# Substitutions in a minibinder against a CYTH domain-containing protein

The target is a CYTH domain-containing protein from Eubacteriales.

Target sequence: MPKTNPENTAHMEIERKFVPKWLPNNLEQYPYHEIEQGYLCTSPTIRIRKMDDTYFLTYKSAGMLAHLEQEMPLSKEAYEHLRKKADGILITKRRYLIPLDSTHTIELDIFHDKLEGVTLAEVEFASVEEADSFIPPDWFGEDVTYESRYHNSEMSKGAFF

Starting binder sequence: MIMSILLAPVLLEKIFKAEEKENSGINKEKIKEIFDDLLDLFKKENSGYDPEDVDKIADDILKKVKEKEKR

All structures and outcomes here are predicted rather than measured, and real binding may differ.

## Ala8 to Ile and Leu41 to Phe

In the binder's first helix, Ala8 rests against target Met72, while Leu41 in the second lies on target Ala78 and His81. The change to Ile8 and Phe41 is predicted to help binding, and this candidate becomes the working design.

Ile8 keeps the Met72 contact, and Phe41 extends to target Glu77. The binder shifts, bringing its Glu19 onto target Tyr59 but losing polar links to target Lys85. Larger nonpolar side chains may cover the surface better, though neither substitution can be credited alone.

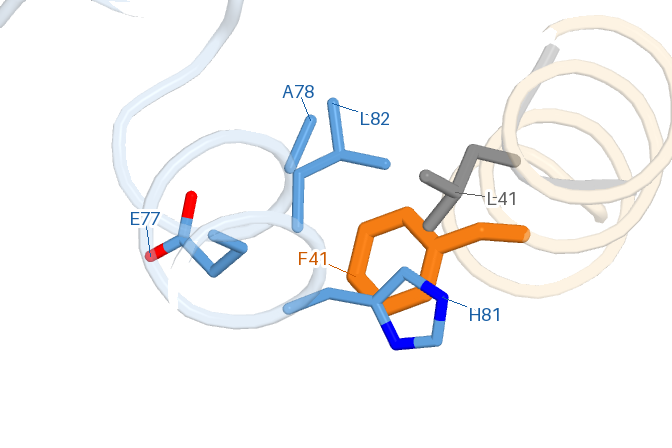
Leu41 to Phe beside target Glu77, Ala78, His81 and Leu82, with the old side chain gray, the new one orange and target residues blue. Here and below, any dashes link polar atoms that lie close in one sampled model; only those that persist from model to model count as bonds in the text.

## Phe41 to Trp and Ile61 to Phe

Binder Phe41 covers target Glu77, Ala78 and His81, while Ile61 in the third helix has no lasting target contact. With Trp41 and Phe61, predicted binding holds steady, so the working design stays.

Trp41 meets the same residues, and Phe61 stays clear of the target. The larger ring seems tolerated without adding much.

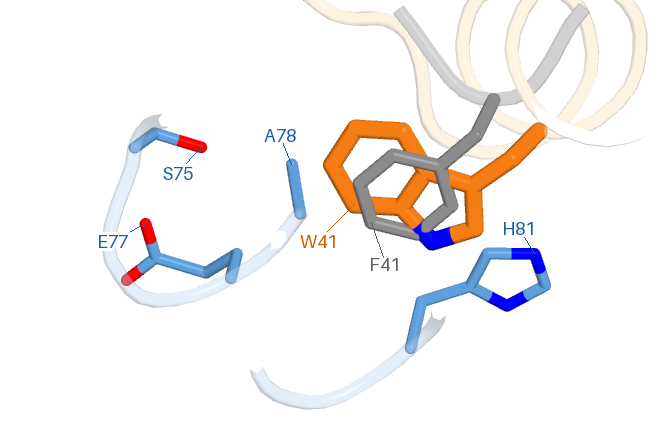
Phe41 to Trp beside target Ser75, Glu77, Ala78 and His81.

## Leu38 to Ser and Leu62 to Arg

Leu38, in the binder's second helix, nestles against target Met72, Leu74 and Leu82; Leu62 in the third has no stable target partner. This candidate is expected to come out behind the working design and is dropped.

The binder shifts, Ser38 only grazes Leu82, and Arg62 finds no partner. A small polar side chain probably leaves this greasy patch poorly covered, though Arg62 could also disturb the binder's fold.

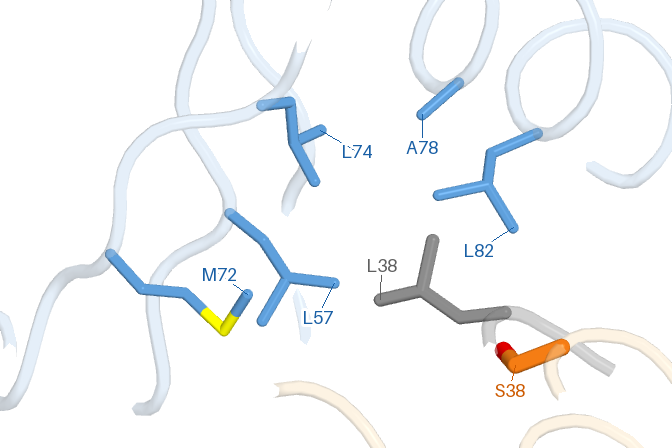
Leu38 to Ser among target Leu57, Met72, Leu74, Ala78 and Leu82.

## Asp37 to Asn and Glu45 to Asn

On the binder's second helix, Asp37 hydrogen-bonds to target His81 and forms a salt bridge with target Lys85. Glu45 sits near the like-charged target Glu77. Between the working design and this candidate, the better predicted binder is the working design, by far.

The candidate has no reliable placement on the target. Neutral Asn37 cannot form a salt bridge, which may outweigh any relief of repulsion at position 45.

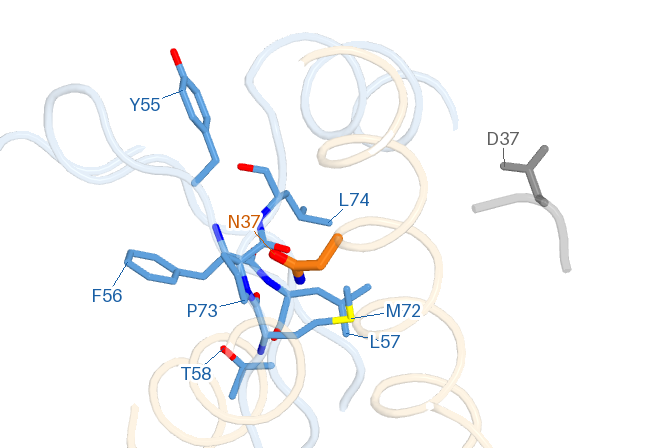
Asp37 to Asn, overlaid on the earlier pose, with target Tyr55, Leu57, Met72 and Leu74.

## Ile31 to Ala and Glu69 to Ser

Binder Ile31, in the second helix, leans on target Pro44, while Glu69 near the chain's end makes no persistent target contact. With both substitutions made, the binder is expected to bind worse, and neither is kept.

Its placement becomes uncertain. Alanine may be too short to reach Pro44, but Ser69 could also contribute.

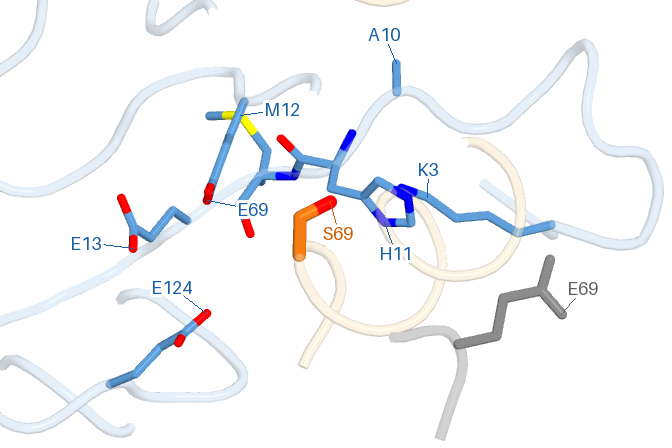
Glu69 to Ser, overlaid on the earlier pose, with target Lys3, His11, Met12 and Glu13.

## Phe41 to Tyr and Glu69 to Ser

Binder Phe41 lies across target Glu77, Ala78 and His81, and Glu69 has no regular target partner. These substitutions are expected to weaken the complex and are set aside.

Tyr41 keeps the same neighbors and Ser69 gains none, so the contacts do not explain the decline.

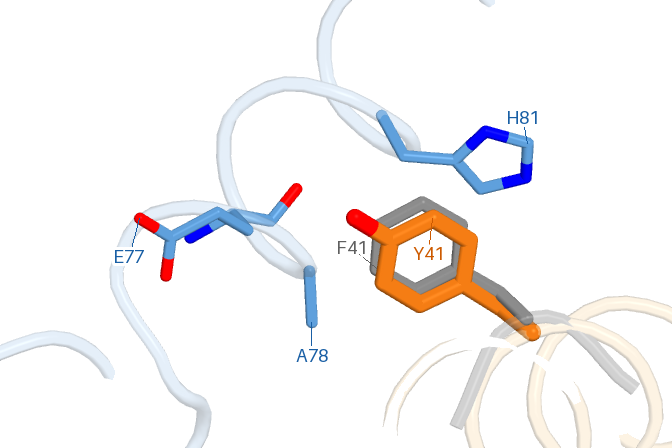
Phe41 to Tyr beside target Glu77, Ala78 and His81.

## Leu38 to Ser and Val65 to Ile

Binder Leu38 fills the patch at target Met72, Leu74 and Leu82, while third-helix Val65 now has no steady target contact. The change is predicted to hurt binding badly and is discarded.

No dependable pose emerges. Both Ser38 candidates fall behind despite different accompanying substitutions, suggesting that this position needs nonpolar bulk.

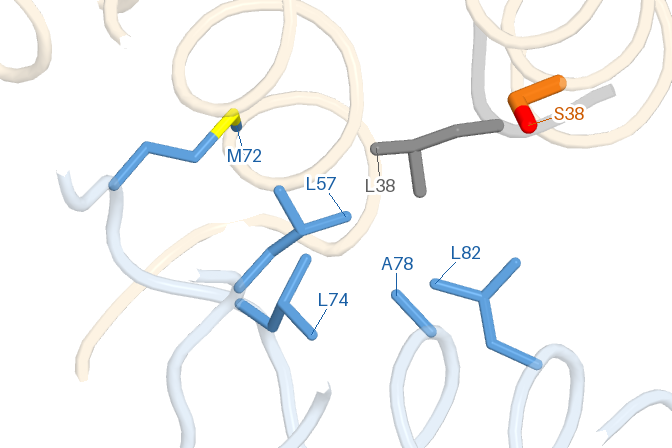
Leu38 to Ser, overlaid on the earlier pose, among target Leu57, Met72, Leu74 and Leu82.

## Ile15 to Val, Phe35 to Met and Lys68 to Pro

In the binder, first-helix Ile15 presses on target Tyr59, second-helix Phe35 brushes target Ile46 and Leu57, and Lys68 lies in a loop away from the interface. With these substitutions, predicted binding weakens, so the working design stands.

Val15 still meets Tyr59, but Met35 and Pro68 make no lasting contact. The binder shifts, gaining backbone hydrogen bonds to target Ser43 while its Leu11 leaves target Gln70. Looser packing is one possible cause.

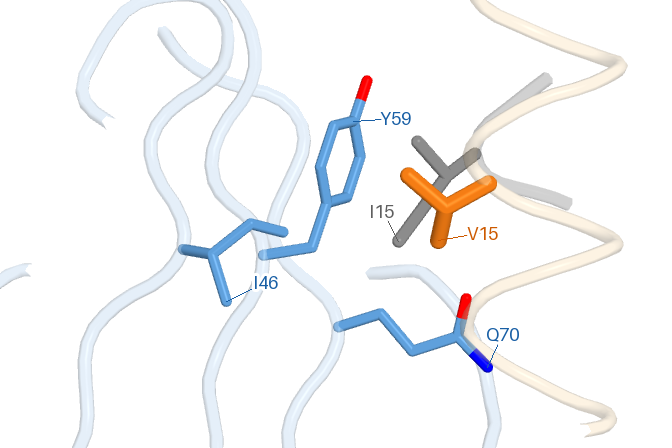
Ile15 to Val near target Ile46, Tyr59 and Gln70.

## Ile31 to Gln, Leu38 to Trp and Phe41 to His

Along the binder's second helix, Ile31 meets target Pro44, Leu38 the patch around target Leu74, and Phe41 the target helix bearing Ala78. This candidate is predicted to finish far behind the working design and is not kept.

It cannot be placed with confidence. Gln31 and His41 make a hydrophobic face more polar, and Trp38 may crowd its site; any of these could be responsible.

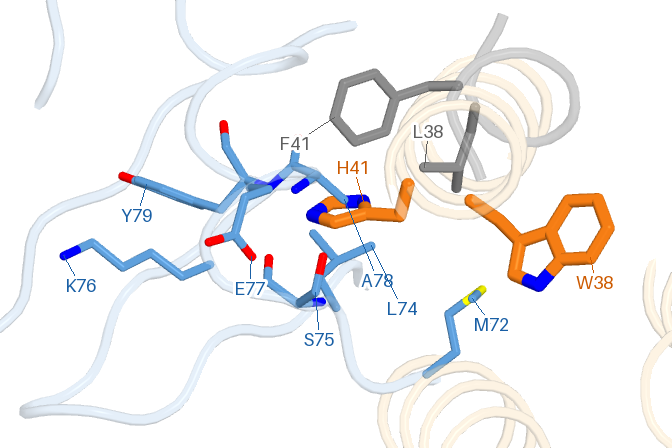
Leu38 to Trp and Phe41 to His, overlaid on the earlier pose, near target Met72, Leu74, Glu77 and Ala78.

## Met1 to Gln and Leu7 to Asp

Met1, at the binder's tip, touches target Ser75, and first-helix Leu7 touches target Met72. Of the two designs, the better predicted binder is the candidate, which becomes the working design.

Gln1 skims target Pro73, and Asp7 stays against Met72. The binder shifts so that its Ile8 leaves Met72 and its Ile2 settles onto target Pro73, Leu74 and Ser75. The gain may come from that repositioning.

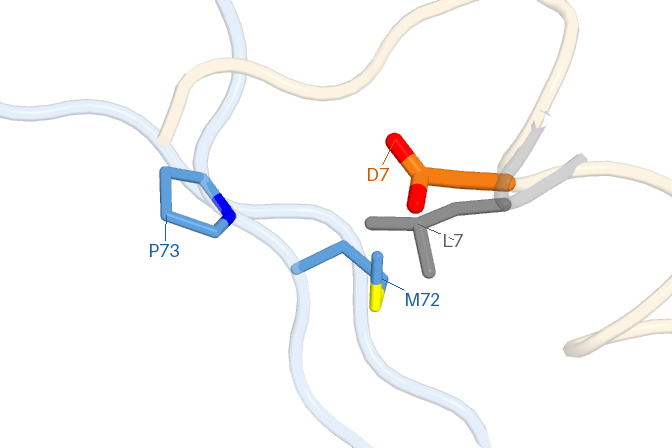
Leu7 to Asp beside target Met72 and Pro73.

## Val10 to Arg and Ala18 to Arg

In the binder's first helix, Val10 grazes target Pro6 and Glu7, and Ala18 sits on target Tyr59. With both replaced by arginine, the binder is expected to bind equally well, and the working design stays.

Arg10 has no steady partner, while Arg18 reaches beyond Tyr59 to target Ser61 and Leu68. More contact need not improve a prediction.

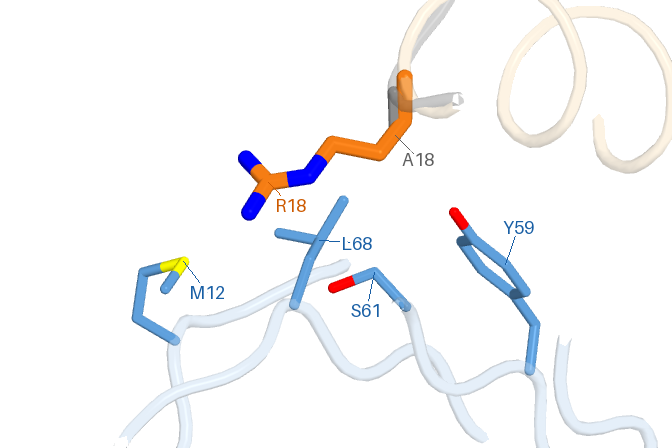
Ala18 to Arg near target Met12, Tyr59, Ser61 and Leu68.

## Ala18 to Phe and Phe41 to Leu

Binder Ala18 touches target Tyr59, and Phe41 spans target Glu77, Ala78 and His81. These substitutions are expected to leave the complex about as strong and are not adopted.

Phe18 trades Tyr59 for target Ser61 and Leu68, and Leu41 trades Glu77 for target Leu82. Position 41 may not require a ring, although opposing effects could cancel here.

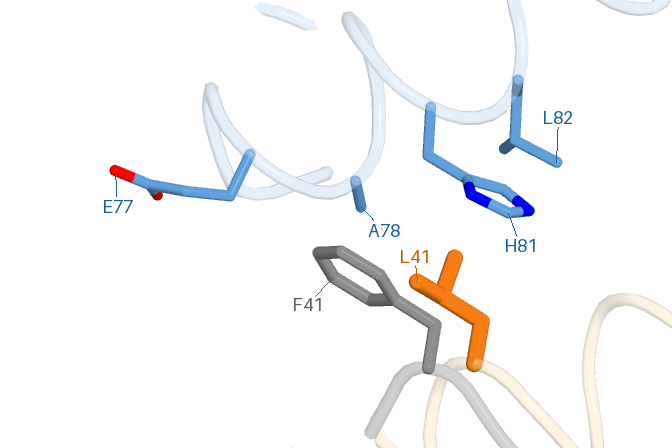
Phe41 to Leu beside target Glu77, Ala78, His81 and Leu82.

## Gly25 to Thr and Ile31 to Leu

Gly25, in the loop after the binder's first helix, has no consistent target contact, and Ile31 rests on target Pro44. The change is predicted to help binding, and both substitutions enter the working design.

Thr25 lightly touches target Ser43, while Leu31 keeps Pro44 and adds target Ile46. Leucine's shape plausibly suits this nonpolar site, though its effect is not isolated.

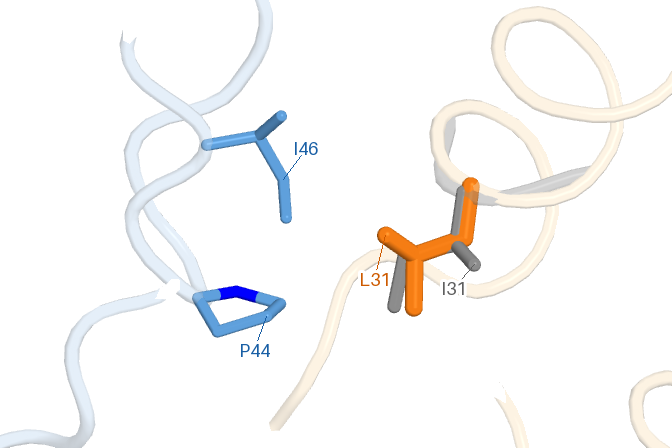
Ile31 to Leu beside target Pro44 and Ile46.

## Ile15 to Val and Phe41 to Tyr

Binder Ile15 lies against target Tyr59, and Phe41 against target Glu77, Ala78 and His81. With Val15 and Tyr41, predicted binding weakens, and neither is retained.

Val15 keeps Tyr59, while Tyr41 loses Glu77 and hydrogen-bonds to the Ala78 backbone. Binder Leu11 again leaves target Gln70, as in the other Val15 candidate. The shorter side chain may loosen the first helix's fit, or burying tyrosine's hydroxyl may cost more than its bond repays.

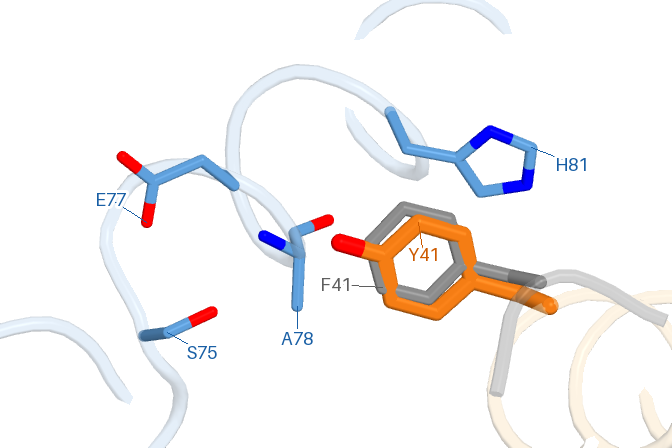
Phe41 to Tyr beside target Ser75, Glu77, Ala78 and His81.

## Met3 to Val, Ala18 to Arg and Thr25 to Lys

In the binder's opening loop, Met3 contacts target Met72 and Leu74 and forms a backbone hydrogen bond with target Pro73. Ala18 meets target Tyr59, and Thr25 brushes target Ser43. The candidate is expected to trail the working design and is dropped.

Val3 and Lys25 keep those contacts, and Arg18 adds target Leu68. However, binder Ile2, Asp7 and Leu11 lose contacts along the target strand from Gln70 to Pro73, which may explain the decline.

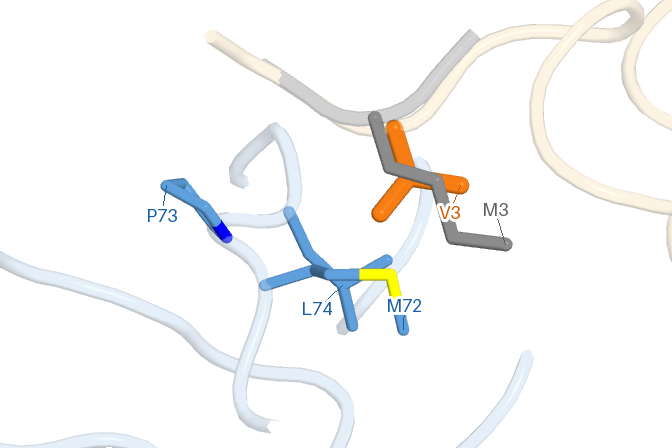
Met3 to Val beside target Met72, Pro73 and Leu74.

## Ile26 to Ser and Lys30 to Asn

Binder loop residue Ile26 covers target Ser43 and Pro44, while second-helix Lys30 touches target Cys41 and forms a salt bridge with target Asp87. Of the two designs, the working design is the far better predicted binder and remains in place.

Ser26 retains only Pro44, and Asn30 only Cys41. Losing nonpolar coverage and a charge pair together probably undermines this edge of the interface.

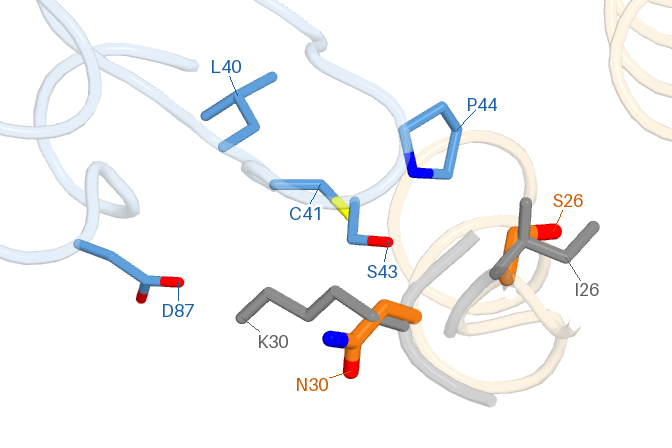
Ile26 to Ser and Lys30 to Asn near target Cys41, Ser43, Pro44 and Asp87.

## Lys14 to Val, Ala18 to Arg and Ser24 to Arg

In the binder's first helix, Lys14 touches target Ala10 and hydrogen-bonds to target Gln70, and Ala18 meets target Tyr59. Loop residue Ser24 skims target Ala62. With these substitutions, the binder is expected to bind better, and all join the working design.

Val14 moves onto Tyr59, Arg18 spans Tyr59 and target Leu68, and Arg24 lies against Ala62, hydrogen-bonding to its backbone. Earlier Arg18 candidates showed no gain, so Val14, Arg24 or the combination probably matters.

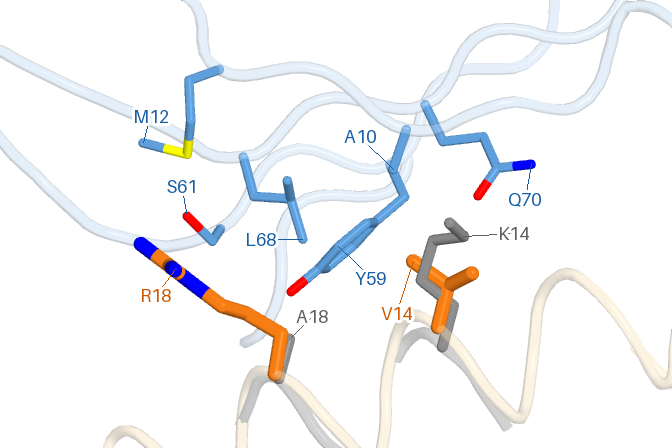
Lys14 to Val and Ala18 to Arg near target Ala10, Tyr59, Leu68 and Gln70.

## Ile2 to Lys and Thr25 to Lys

Binder Ile2 lies along target Pro73, Leu74 and Ser75, while Thr25 now lacks a steady target contact. These substitutions are expected to weaken the complex and are left out.

Lys2 keeps the same neighbors and Lys25 has none, but binder Ile34 loses target Ile46. A charge may suit the Pro73 patch poorly, though Lys25 also appeared in an earlier weaker candidate.

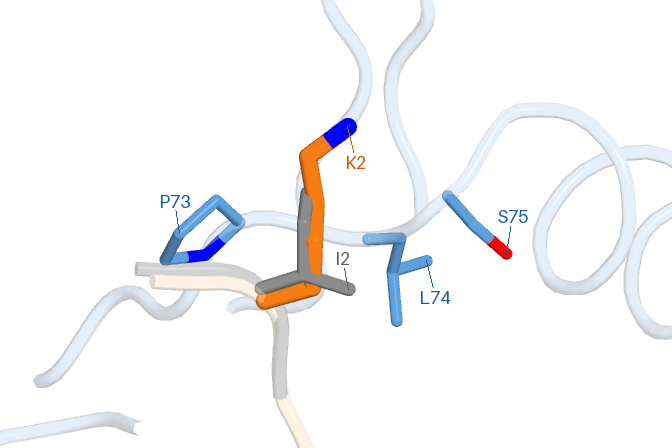
Ile2 to Lys beside target Pro73, Leu74 and Ser75.

## The final design

The best design overall carries Gln1, Asp7, Ile8, Val14, Arg18, Arg24, Thr25, Leu31 and Phe41. It is predicted to bind far better than the starting binder, with a confidently modelled interface.

Final binder sequence: QIMSILDIPVLLEVIFKREEKENRTINKEKLKEIFDDLLDFFKKENSGYDPEDVDKIADDILKKVKEKEKR

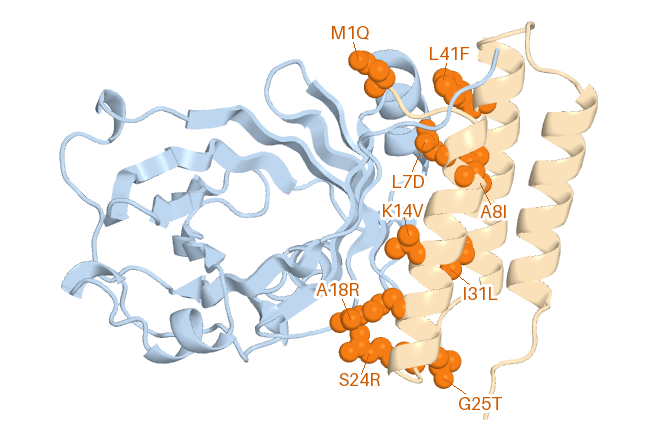
The final complex, with the target pale blue, the binder pale orange and side chains that differ from the start as orange spheres.

## What this target wants from a binder

The predictions favor a largely nonpolar face on the binder's second helix: Leu31 and Ile34 against target Ile46, Leu38 against target Leu82, and Phe41 against target Ala78 and His81. Leucine and tryptophan also appear tolerated at position 41. Charge pairs flank this face, linking binder Lys30 to target Asp87 and binder Asp37 to target Lys85.

Elsewhere, they favor hydrophobic binder residues Ile2, Met3 and Leu11 along target Gln70 to Ser75, and Ile26 on target Pro44. Binder Val14, Ile15, Arg18 and Glu19 surround target Tyr59, while Arg24 reaches the target's Ala62 backbone.

The predictions argue against removing either salt bridge, shortening binder Ile15, or placing small or polar residues at binder positions 26, 31 and 38. Tyrosine or histidine at 41 and lysine at 2 or 25 also appear only in weaker candidates. Because substitutions always came in groups, each single-position preference remains an inference.